On a helix face lined mostly with greasy residues, this target carries a positively charged arginine, and a binder that settles there has to answer both characters at once. The target is a metal-binding protein from bacteria.

Target sequence: MHPTKPRIQEIYEFAKKMNYRRLGLIFCVGLAKEAKMVSDILSNQGFDVVSVVCKVGTVPKEEIGVKEEEKIFIGQHETMCNPIAQALIVNRQKTQFNILLGLCVGHDSLFFKYAKAPTTVLAVKDRVTGHNPLAAVYTSGSYYAWINKPENK

That arginine is Arg92, and around it on the target lie Ala85, Leu88 and Ile89. Next to the helix runs a strand, Asp48 to Val53, with an exposed edge; beyond that come the loop from Val56 to Pro60 and a pocket near Met80 and Asn82.

The starting binder is a small protein of three helices.

Starting binder: DEFDELAEQFLEAYDKDKQSGLFVWRSDDSSESFEEFLEAVSGPAYSDLSEEMRELFIKLQKEAKLV

The two are predicted to dock like this:
Amino acid sequence: MHPTKPRIQEIYEFAKKMNYRRLGLIFCVGLAKEAKMVSDILSNQGFDVVSVVCKVGTVPKEEIGVKEEEKIFIGQHETMCNPIAQALIVNRQKTQFNILLGLCVGHDSLFFKYAKAPTTVLAVKDRVTGHNPLAAVYTSGSYYAWINKPENK
Amino acid sequence: DEFDELAEQFLEAYDKDKQSGLFVWRSDDSSESFEEFLEAVSGPAYSDLSEEMRELFIKLQKEAKLV
């Protein structure tokens, strides 16, 4: 394994070594352009890619938040992600290896819990750091210094 | 248990729903490009679902117990 290889290359080389053929690509709609690029890369490497978007099949929050207690669950007209459905779908499609692309905190944990095949992460969603969340950690003594402080300052 | 039963119901409905292609794109399927798939899911696709499938998606979201 070459130490200067980008993660996407490490992923498809690993999948080749494991003789996987069907890969799951689980992504957030906000990274749809990136998902296309990743799907093209993996397809060009000879894999059968099964892609599942995070918001497929979700309903508007208005239809979920029945008008009882928290009617003012703001974010009206927003659909909710369904990471459990994403996991069930890739399981039913019998993917041998899954690749997460940009699921939010918590949603990725739910996907991991319900997916049957091994799952790796290509990228996490963190737009302010260009999807490199360690950038905030590396600069927590400088640019992002406020993350080192108690919230009630 | 109840979740296993819900998951089975969801997958049975998913297999029968003519709109199942809106949720999944397969690179070895020549009938739809990835771009066509993305256009199909960019809008409110839930309106095209059967009432049964829509209810099952709602139940799955409630089971997620998101924070």
């Amino acid at each position: 394994m070459h130490p200067t290889k980008p993660r996407i290359q490490e992923i498809y080389e690993f999948a080749k070594k494991m003789n996987y053929r069907r890969l799951g690509l689980i992504f957030c709609v906000g990274l749809a352009k990136e998902a296309k690029m990743v799907s093209d890369i993996l397809s060009n490497q000879g894999f059968d890619v099964v892609s599942v978007v995070c918001k497929v099949g979700t309903v508007p929050k208005e239809e979920i938040g029945v008008k009882e207690e928290e009617k003012i669950f703001i974010g009206q007209h927003e659909t909710m992600c369904n990471p459990i459905a994403q996991a069930l779908i890739v399981n039913r499609q019998k993917t041998q290896f899954n690749i997460l692309l940009g699921l939010c905190v918590g949603h990725d944990s739910l996907f991991f819990k319900y997916a049957k095949a091994p799952t790796t992460v290509l990228a996490v969603k963190d737009r302010v750091t260009g999807h490199n969340p360690l950038a905030a950690v590396y600069t927590s003594g400088s640019y992002y210094a406020w993350i080192n402080k108690p919230e009630n300052k | 248990d109840e979740f296993d039963e819900l998951a089975e119901q969801f997958l049975e409905a998913y297999d029968k729903d003519k709109q199942s292609g809106l949720f999944v794109w397969r690179s070895d399927d020549s009938s739809e490009s990835f771009e066509e798939f993305l256009e199909a899911v960019s809008g409110p696709a839930y309106s095209d679902l059967s009432e049964e499938m829509r209810e099952l998606f709602i139940k799955l979201q409630k089971e997620a117990k998101l924070v």

Its first helix lies along the target's Leu88, Ile89 and Arg92, with the binder's Asp15 forming a salt bridge to Arg92. Its loop from Phe23 to Asp28 pairs with the target's strand, backbone to backbone, at Val49 and Ser51. Its second helix covers the target's Phe27, Ala32 and Lys36, and its third reaches Ala85, Leu88 and Asn82.

Every structure and outcome below is computed by a prediction model; none has been tested at the bench. Each round changes the running best and is compared with it.

### Round 1: Phe10, Glu35, Leu38 and Tyr46

Four mutations arrive together in the binder. Phe10 to Leu alters a residue resting on the target's Leu88 and Ile89. Glu35 to Tyr replaces a neighbor of Lys36, and Leu38 to Arg puts a charge where leucine touches Phe27 and Ala32. Tyr46 to Val removes a ring that lies against Val59 and Pro60 and hydrogen-bonds to Glu63. Can the interface absorb all this?

The set is predicted to weaken binding greatly, so the starting design remains the running best. The model settles on no trustworthy pose, which leaves no new contacts to read. Placing arginine's charge against greasy Phe27 and Ala32 probably hurts, but the four changes cannot be separated.

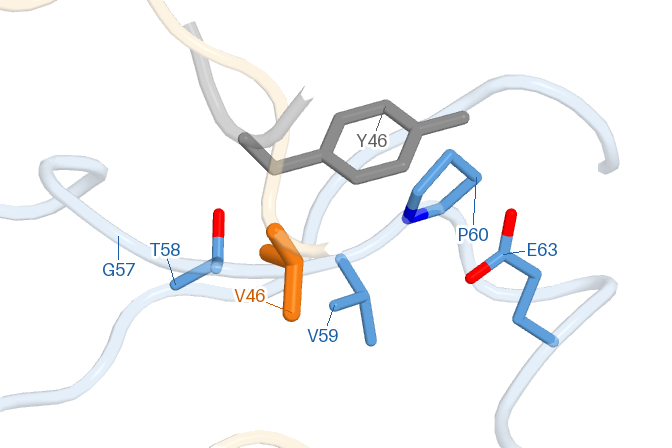
Tyr46 to Val, with the variant laid onto the earlier design's pose: old side chain gray, new one orange, and the target's Gly57, Thr58, Val59, Pro60 and Glu63 blue. In every panel, a dashed line is a polar contact in that particular model; a bond that most other predictions lack is treated as absent in the text.

### Round 2: Asp28 and Phe37

The binder's Asp28 sits against the target's Asp48, negative beside negative. Phe37 lies on the target's Phe27 and Val53. What happens with Asp28 to Arg and Phe37 to Tyr?

The pair is predicted to strengthen binding, and both mutations carry forward. Arg28 still touches Asp48 and its side chain hydrogen-bonds to the backbone of Gly46, though it also comes near the target's Arg21, a like charge. Tyr37 keeps Val53 and adds a side-chain hydrogen bond to that residue's backbone. A positive charge plausibly suits Asp48 better than a negative one, but neither mutation is tested alone.

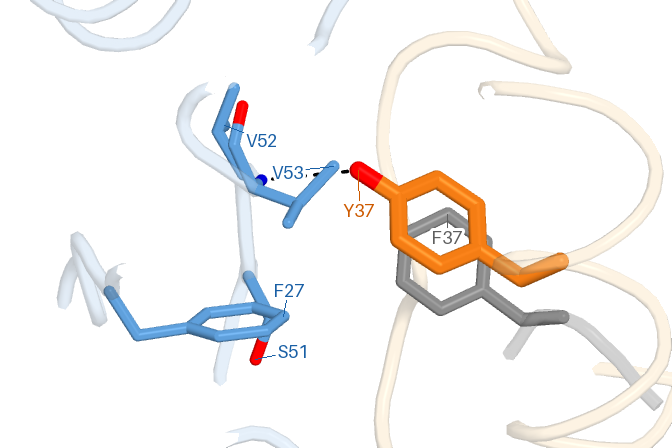
Phe37 to Tyr, near the target's Phe27, Ser51, Val52 and Val53.

### Round 3: Tyr46 and Val67

In the running best, the binder's Tyr46 touches the target's Val56, Gly57 and Thr58, and its side chain hydrogen-bonds to the backbone of Gly57. Val67, at the binder's tail, touches Leu110. Does it matter if Tyr46 to Phe removes a hydroxyl while Val67 to Gln adds a polar group?

Hardly: the complex is predicted to be about as stable as before, and the running best stays. Phe46 keeps Gly57 and Thr58 but loses the hydrogen bond, while Gln67 keeps Leu110 and gains one to Tyr114. One polar contact may simply offset the other.

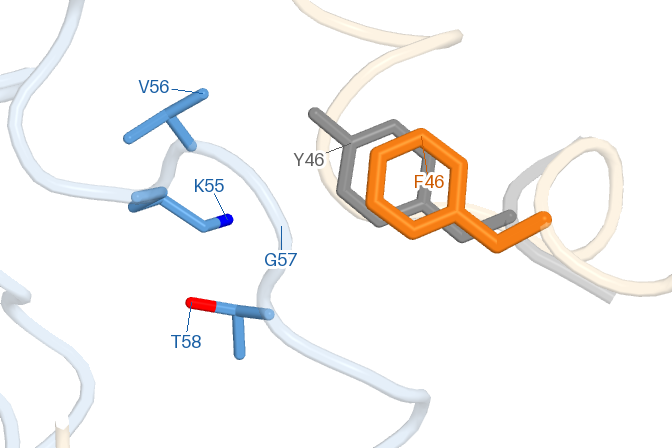
Tyr46 to Phe, near the target's Lys55, Val56, Gly57 and Thr58.

### Round 4: Phe10, Ser27, Tyr46 and Gln61

Phe10 to Gly strips the side chain from the residue on the target's Leu88 and Ile89. Ser27 to Tyr enlarges a residue that pairs with Val49 through its backbone and also hydrogen-bonds to it through its side chain. Tyr46 to Ser removes the ring over Val56, Gly57 and Thr58, and Gln61 to Leu replaces a polar neighbor of Asn82. Would the complex hold?

This combination is predicted to destabilize the complex severely, and the running best is unchanged. Again there is no reliable pose. Glycine has no side chain to cover the greasy patch, a likely part of the loss, though the blame cannot be divided among the four.

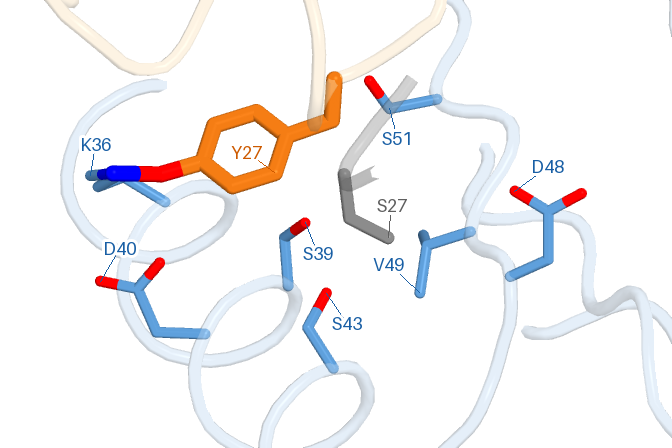
Ser27 to Tyr, near the target's Lys36, Ser39, Asp40, Ser43, Asp48, Val49 and Ser51.

### Round 5: Phe57 and Lys65

The binder's Phe57 lies on the target's Val56, Gly57 and Ala85, and its backbone hydrogen-bonds to Asn82. Lys65 touches Thr79. Both become tyrosine: Phe57 to Tyr and Lys65 to Tyr. Is more aromatic, slightly polar surface welcome?

The pair is predicted to weaken binding, so neither is kept. Yet Tyr57 holds every contact Phe57 had, and Tyr65 moves from Thr79 to Met80. The contacts do not explain the loss.

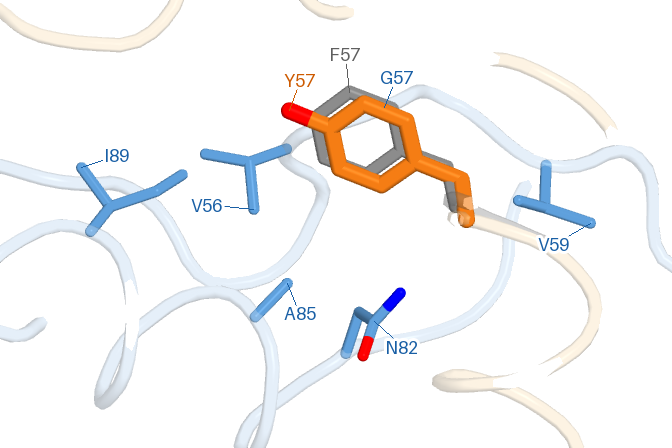
Phe57 to Tyr, near the target's Val56, Gly57, Val59, Asn82, Ala85 and Ile89.

### Round 6: Glu63 and Lys65

The binder's Glu63 touches the target's Ile84, and Lys65 touches Thr79. How much changes with Glu63 to Trp, which swaps charge for a large ring, and Lys65 to Arg, which keeps the charge?

Very little: binding is predicted to stay level, and the running best stands. Trp63 hydrogen-bonds to Tyr114, while Arg65 finds no lasting partner. Nearby, the binder's Ala64 and Val67 lose their touches on Pro83 and Leu110, which may cancel what the tryptophan adds.

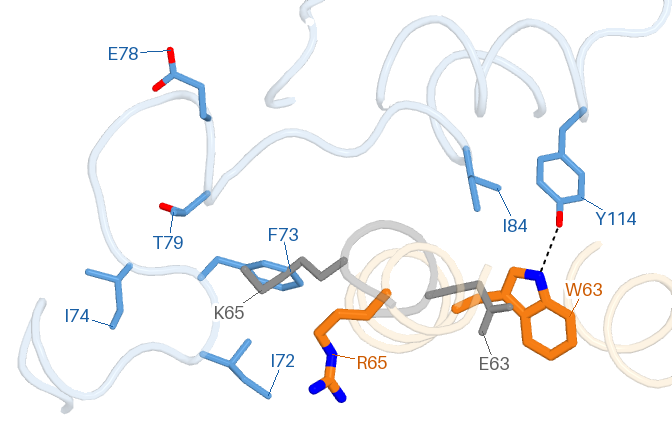
Lys65 to Arg and Glu63 to Trp, near the target's Ile72, Phe73, Ile74, Glu78, Thr79, Ile84 and Tyr114.

### Round 7: Phe10, Leu38, Gln61 and Lys65

Phe10 to Met keeps a greasy side chain over the target's Leu88 and Ile89 but drops the ring. Leu38 to Glu brings a negative charge to Phe27 and Val53. Gln61 to Tyr changes the neighbor of Asn82, and Lys65 to Thr shortens the one at Thr79. Can the binder keep its footing?

These four are predicted to weaken binding by a wide margin and are dropped. The binder shifts on the target. Met10, Glu38 and Thr65 have no steady contacts, though Tyr61 reaches Ile64 and Met80. Glutamate's charge is a poor match for a greasy spot, a probable but unproven contributor.

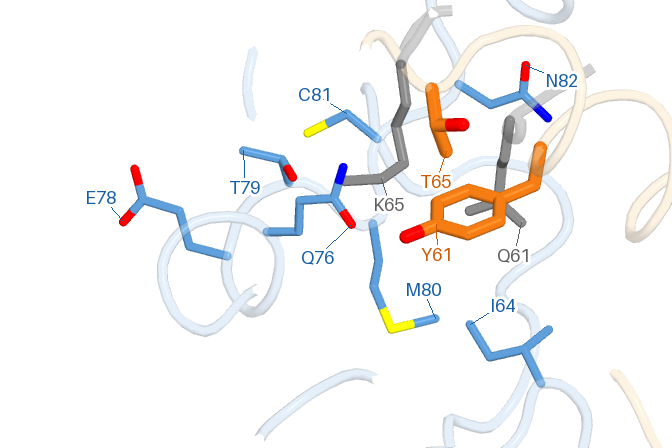
Gln61 to Tyr and Lys65 to Thr, near the target's Ile64, Gln76, Glu78, Thr79, Met80, Cys81 and Asn82.

### Round 8: Ala7 and Gln61

Ala7 to Val slightly enlarges a binder residue on the target's Leu88. Gln61 to Leu makes the neighbor of Asn82 greasy. Does extra hydrophobic surface pay here?

The complex is predicted to be neither more nor less stable, and the running best stays. Val7 still touches Leu88, while Leu61 now reaches Val59 and Met80 as well as Asn82. Why those added contacts bring no gain is not clear from the model.

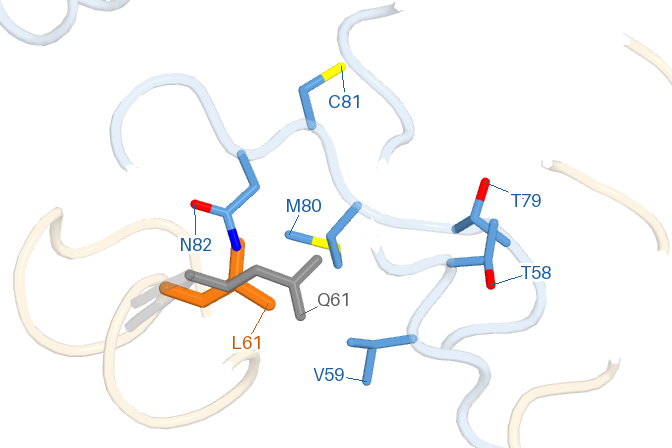
Gln61 to Leu, near the target's Thr58, Val59, Thr79, Met80, Cys81 and Asn82.

### Round 9: Phe3 and Phe10

Two phenylalanines of the binder's first helix change. Phe3, on the target's Ile84 and Tyr114, goes from Phe3 to Tyr; Phe10, on Leu88 and Ile89, goes from Phe10 to Met. Are such modest swaps tolerated?

Together they are predicted to destabilize the complex badly, and both are left behind. Tyr3 touches Leu110 and Tyr114, and its backbone hydrogen-bonds to Tyr114. Met10 keeps Leu88 but loses Ile89, perhaps because it lacks the broad ring. The binder's Phe57 also loses its backbone hydrogen bond to Asn82, so the cause remains shared.

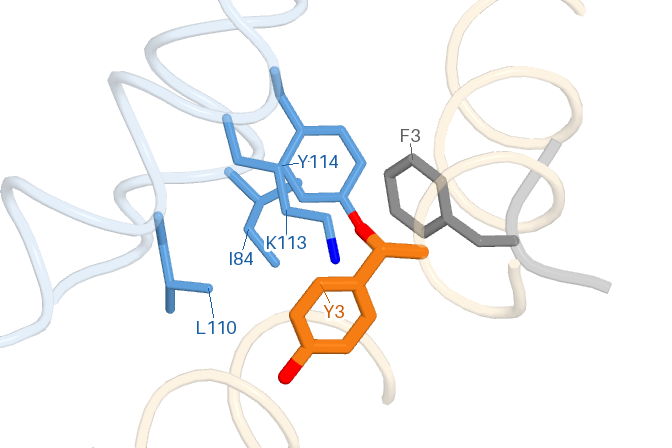
Phe3 to Tyr, near the target's Ile84, Leu110, Lys113 and Tyr114.

### Round 10: Phe34 and Leu60

The binder's Phe34 covers the target's Phe27, Ala32 and Lys36, and Leu60 rests on Ala85 and Leu88. Could polar side chains do these jobs, with Phe34 to Glu and Leu60 to Asn?

The two are predicted to weaken binding drastically, and the running best is kept. No dependable pose emerges. Both mutations put polar groups against largely greasy surface, which probably costs binding, but the round does not say which costs more.

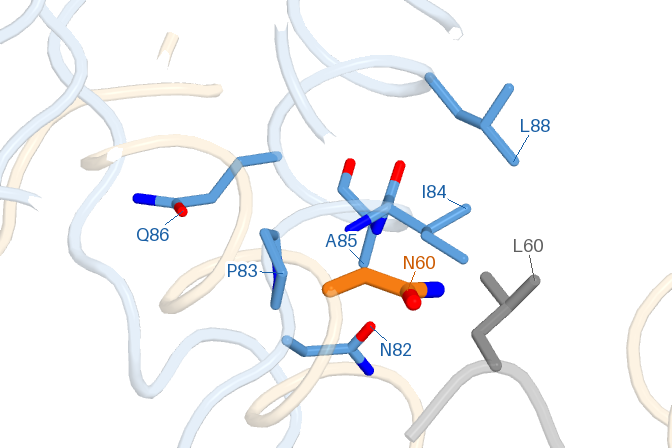
Leu60 to Asn, with the variant laid onto the earlier design's pose, near the target's Asn82, Pro83, Ile84, Ala85, Gln86 and Leu88.

### Round 11: Phe23 and Phe57

Phe23 to Val trims a binder loop residue touching the target's Val56. Phe57 to Asp replaces the ring on Val56, Gly57 and Ala85 with a charge. Can a hydrogen bond make up for lost grease?

The pair is predicted to destabilize the complex, and neither is carried on. Asp57 does hydrogen-bond to Asn82, and Val23 touches Ala85 and Gln86, but the pose shifts and the binder's Tyr14 lets go of Arg92 and Gln93. A charged aspartate likely cannot replace phenylalanine's greasy contacts, though Val23 may share the blame.

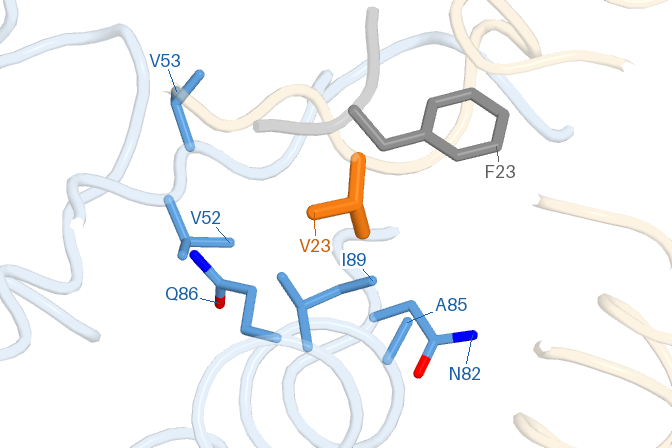
Phe23 to Val, with the old binder laid onto the new pose, near the target's Val52, Val53, Asn82, Ala85, Gln86 and Ile89.

### Round 12: Val24, Trp25, Leu38 and Tyr46

Four binder residues change. Val24 to Tyr alters a contact with the target's Val50, Val52 and Gln93. Trp25 to Tyr alters a residue touching Lys36 while its backbone pairs with Ser51. Leu38 to Met changes the neighbor of Phe27 and Val53, and Tyr46 to Phe returns, again giving up the hydrogen bond to Gly57. Do four changes at once ask too much?

They do not: the set is predicted to strengthen binding, and all four join the running best. Tyr24 touches Val50, Ile89 and Gln93. Tyr25 keeps the backbone pairing and rests on Ser51. Met38 touches Phe27 and Ala32. Phe46 reaches Thr58, Val59, Pro60 and Glu63, with a backbone hydrogen bond to Thr58. Tyr24's larger aromatic side chain may help cover Ile89, but no single mutation earns the credit.

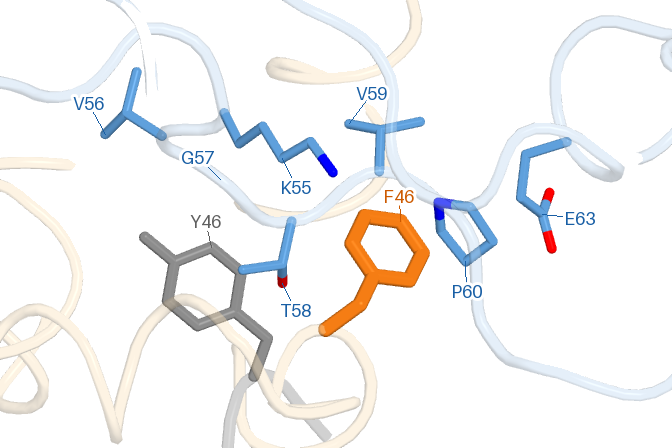
Tyr46 to Phe, near the target's Lys55, Val56, Gly57, Thr58, Val59, Pro60 and Glu63.

### Round 13: Phe3, Ala7, Phe23 and Tyr24

Phe3 to Trp enlarges the ring on the target's Ile84 and Tyr114, and Ala7 to Val adds bulk at Leu88. Phe23 to Leu replaces the ring at Val56, and Tyr24 to His replaces the one over Val50, Ile89 and Gln93. Will the loop still hold?

The four are predicted to weaken binding heavily, and the running best does not move. Trp3 and Val7 keep the old contacts, but Leu23 and His24 have no steady ones, and the binder's Arg26 loses Asp48. Histidine is smaller and more polar than tyrosine, which may explain part of the damage.

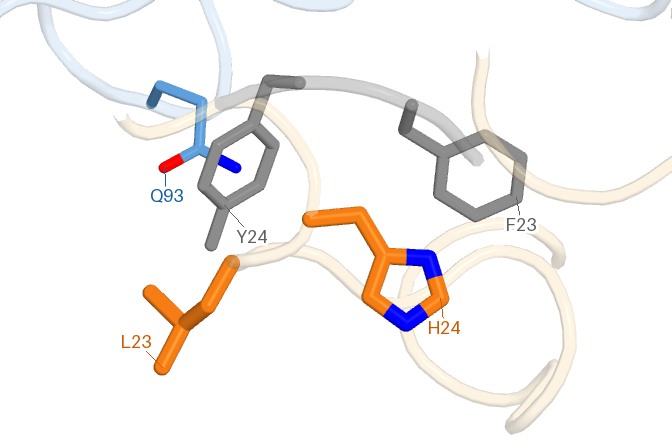
Tyr24 to His and Phe23 to Leu, with the old binder laid onto the new pose, near the target's Gln93.

### Round 14: Asp15 and Leu22

Asp15 to Glu lengthens the binder's partner for the target's Arg92 without changing its charge. Leu22 to Glu charges a loop residue that only grazes Val56 and Gly57. Is the same charge on a longer arm just as good?

The pair is predicted to destabilize the complex, so both are dropped. Glu15 keeps the salt bridge, while Glu22 touches nothing steadily. Elsewhere, the binder's Ser27 loses its side-chain hydrogen bond to Val49's backbone and Phe34 loses Phe27. Since the salt bridge survives, the added charge at position 22 is a reasonable suspect, not a proven one.

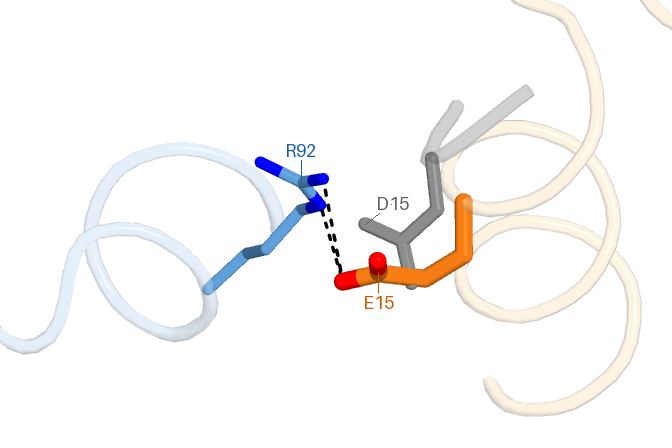
Asp15 to Glu, near the target's Arg92.

### Round 15: Gln61 and Lys62

The binder's Gln61 touches the target's Ile64, Met80 and Asn82, and its side chain hydrogen-bonds to the backbone of Cys81. Lys62 touches Ile64. Is it worth giving up that polarity for Gln61 to Ile and Lys62 to Ile?

It is: the pair is predicted to stabilize the complex, and both isoleucines enter the running best. Ile61 touches Val59, Ile64, Met80 and Asn82, while Ile62 has no steady contact. A greasy side chain plausibly suits the mostly greasy surroundings of position 61, but the two mutations were not separated.

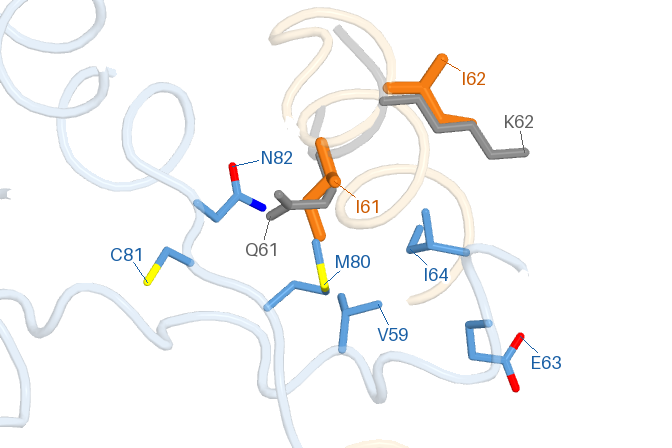
Gln61 to Ile and Lys62 to Ile, near the target's Val59, Glu63, Ile64, Met80, Cys81 and Asn82.

### Round 16: Ala7 and Arg26

Ala7 to Arg puts a long charged side chain beside the target's Leu88. Arg26 to Asn removes a charge that forms a salt bridge with Asp48 but also sits near Arg22. Which way does the balance tip?

Neither way: binding is predicted to be essentially unchanged, and the running best remains. Arg7 still touches Leu88, and Asn26 hydrogen-bonds to Asp48. That hydrogen bond may partly stand in for the salt bridge.

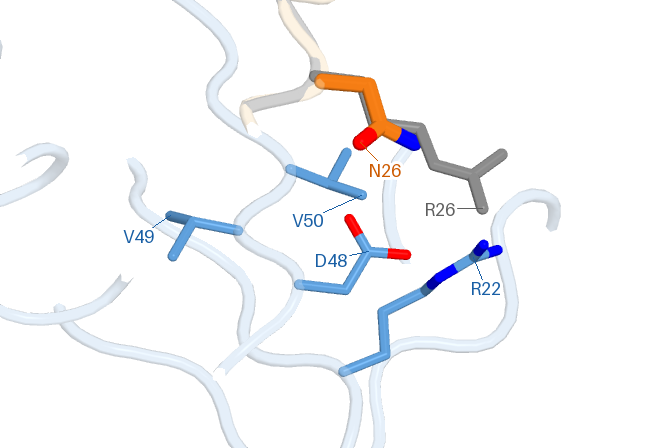
Arg26 to Asn, near the target's Arg22, Asp48, Val49 and Val50.

### Round 17: Asp15 and Arg26

Asp15 to Glu comes back, again at the target's Arg92. This time it is joined by Arg26 to Asp, which reverses the charge facing Asp48. Does the strand edge accept that reversal?

The pair is predicted to weaken binding severely, and neither is kept. Glu15 again holds its salt bridge, but Asp26 has no steady contact. The binder's Arg28 now forms a salt bridge with Asp48, yet loses its hydrogen bond to Gly46's backbone. Repulsion between Asp26 and Asp48 is the likeliest reason, with Glu15 a possible contributor.

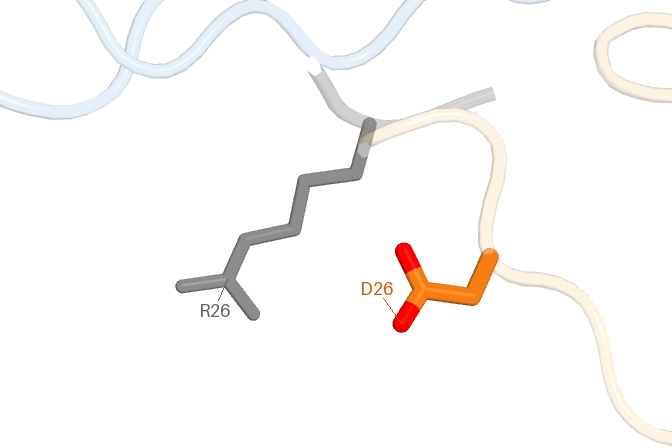
Arg26 to Asp, with the old binder laid onto the new pose and no target residue close enough to be drawn.

### What this target wants from a binder

The overall best is the design from round 15, carrying Tyr24, Tyr25, Arg28, Tyr37, Met38, Phe46, Ile61 and Ile62. It is predicted to bind far more strongly than the start.

Final binder: DEFDELAEQFLEAYDKDKQSGLFYYRSRDSSESFEEYMEAVSGPAFSDLSEEMRELFIKLIIEAKLV

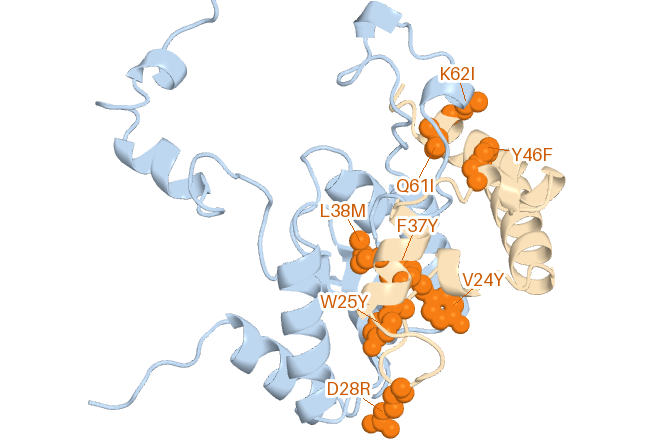
The whole final complex, target pale blue and binder pale orange, with the side chains that differ from the start as orange spheres.

The predictions favor a greasy first helix with one negative charge. Phe10 covers the target's Leu88 and Ile89, and every set that replaced it with leucine, glycine or methionine fared far worse, though never alone. Phe3 looks similarly worth keeping, on the same shared evidence. Asp15 answers Arg92; glutamate keeps the salt bridge, but both sets containing it lost ground. Position 7 is more forgiving.

Along the strand, they favor backbone pairing at Val49 and Ser51, a tyrosine at position 24, and side chains that suit Asp48. Arginine or asparagine serves at position 26, while aspartate is best avoided there. Arginine at 28 is a sound choice.

On the second helix, positions 34 and 38 face greasy surface: keep phenylalanine at 34 and an uncharged, greasy residue such as methionine at 38. Tyrosine at 37 can touch Val53 and also hydrogen-bond to its backbone.

On the third helix and the loop before it, the predictions favor phenylalanine at 46 and 57, leucine at 60 and isoleucine at 61. Charge at 57 and polarity at 60 are poor bets. Most of these lessons come from mutations made together, so they are best treated as strong hints to test one at a time.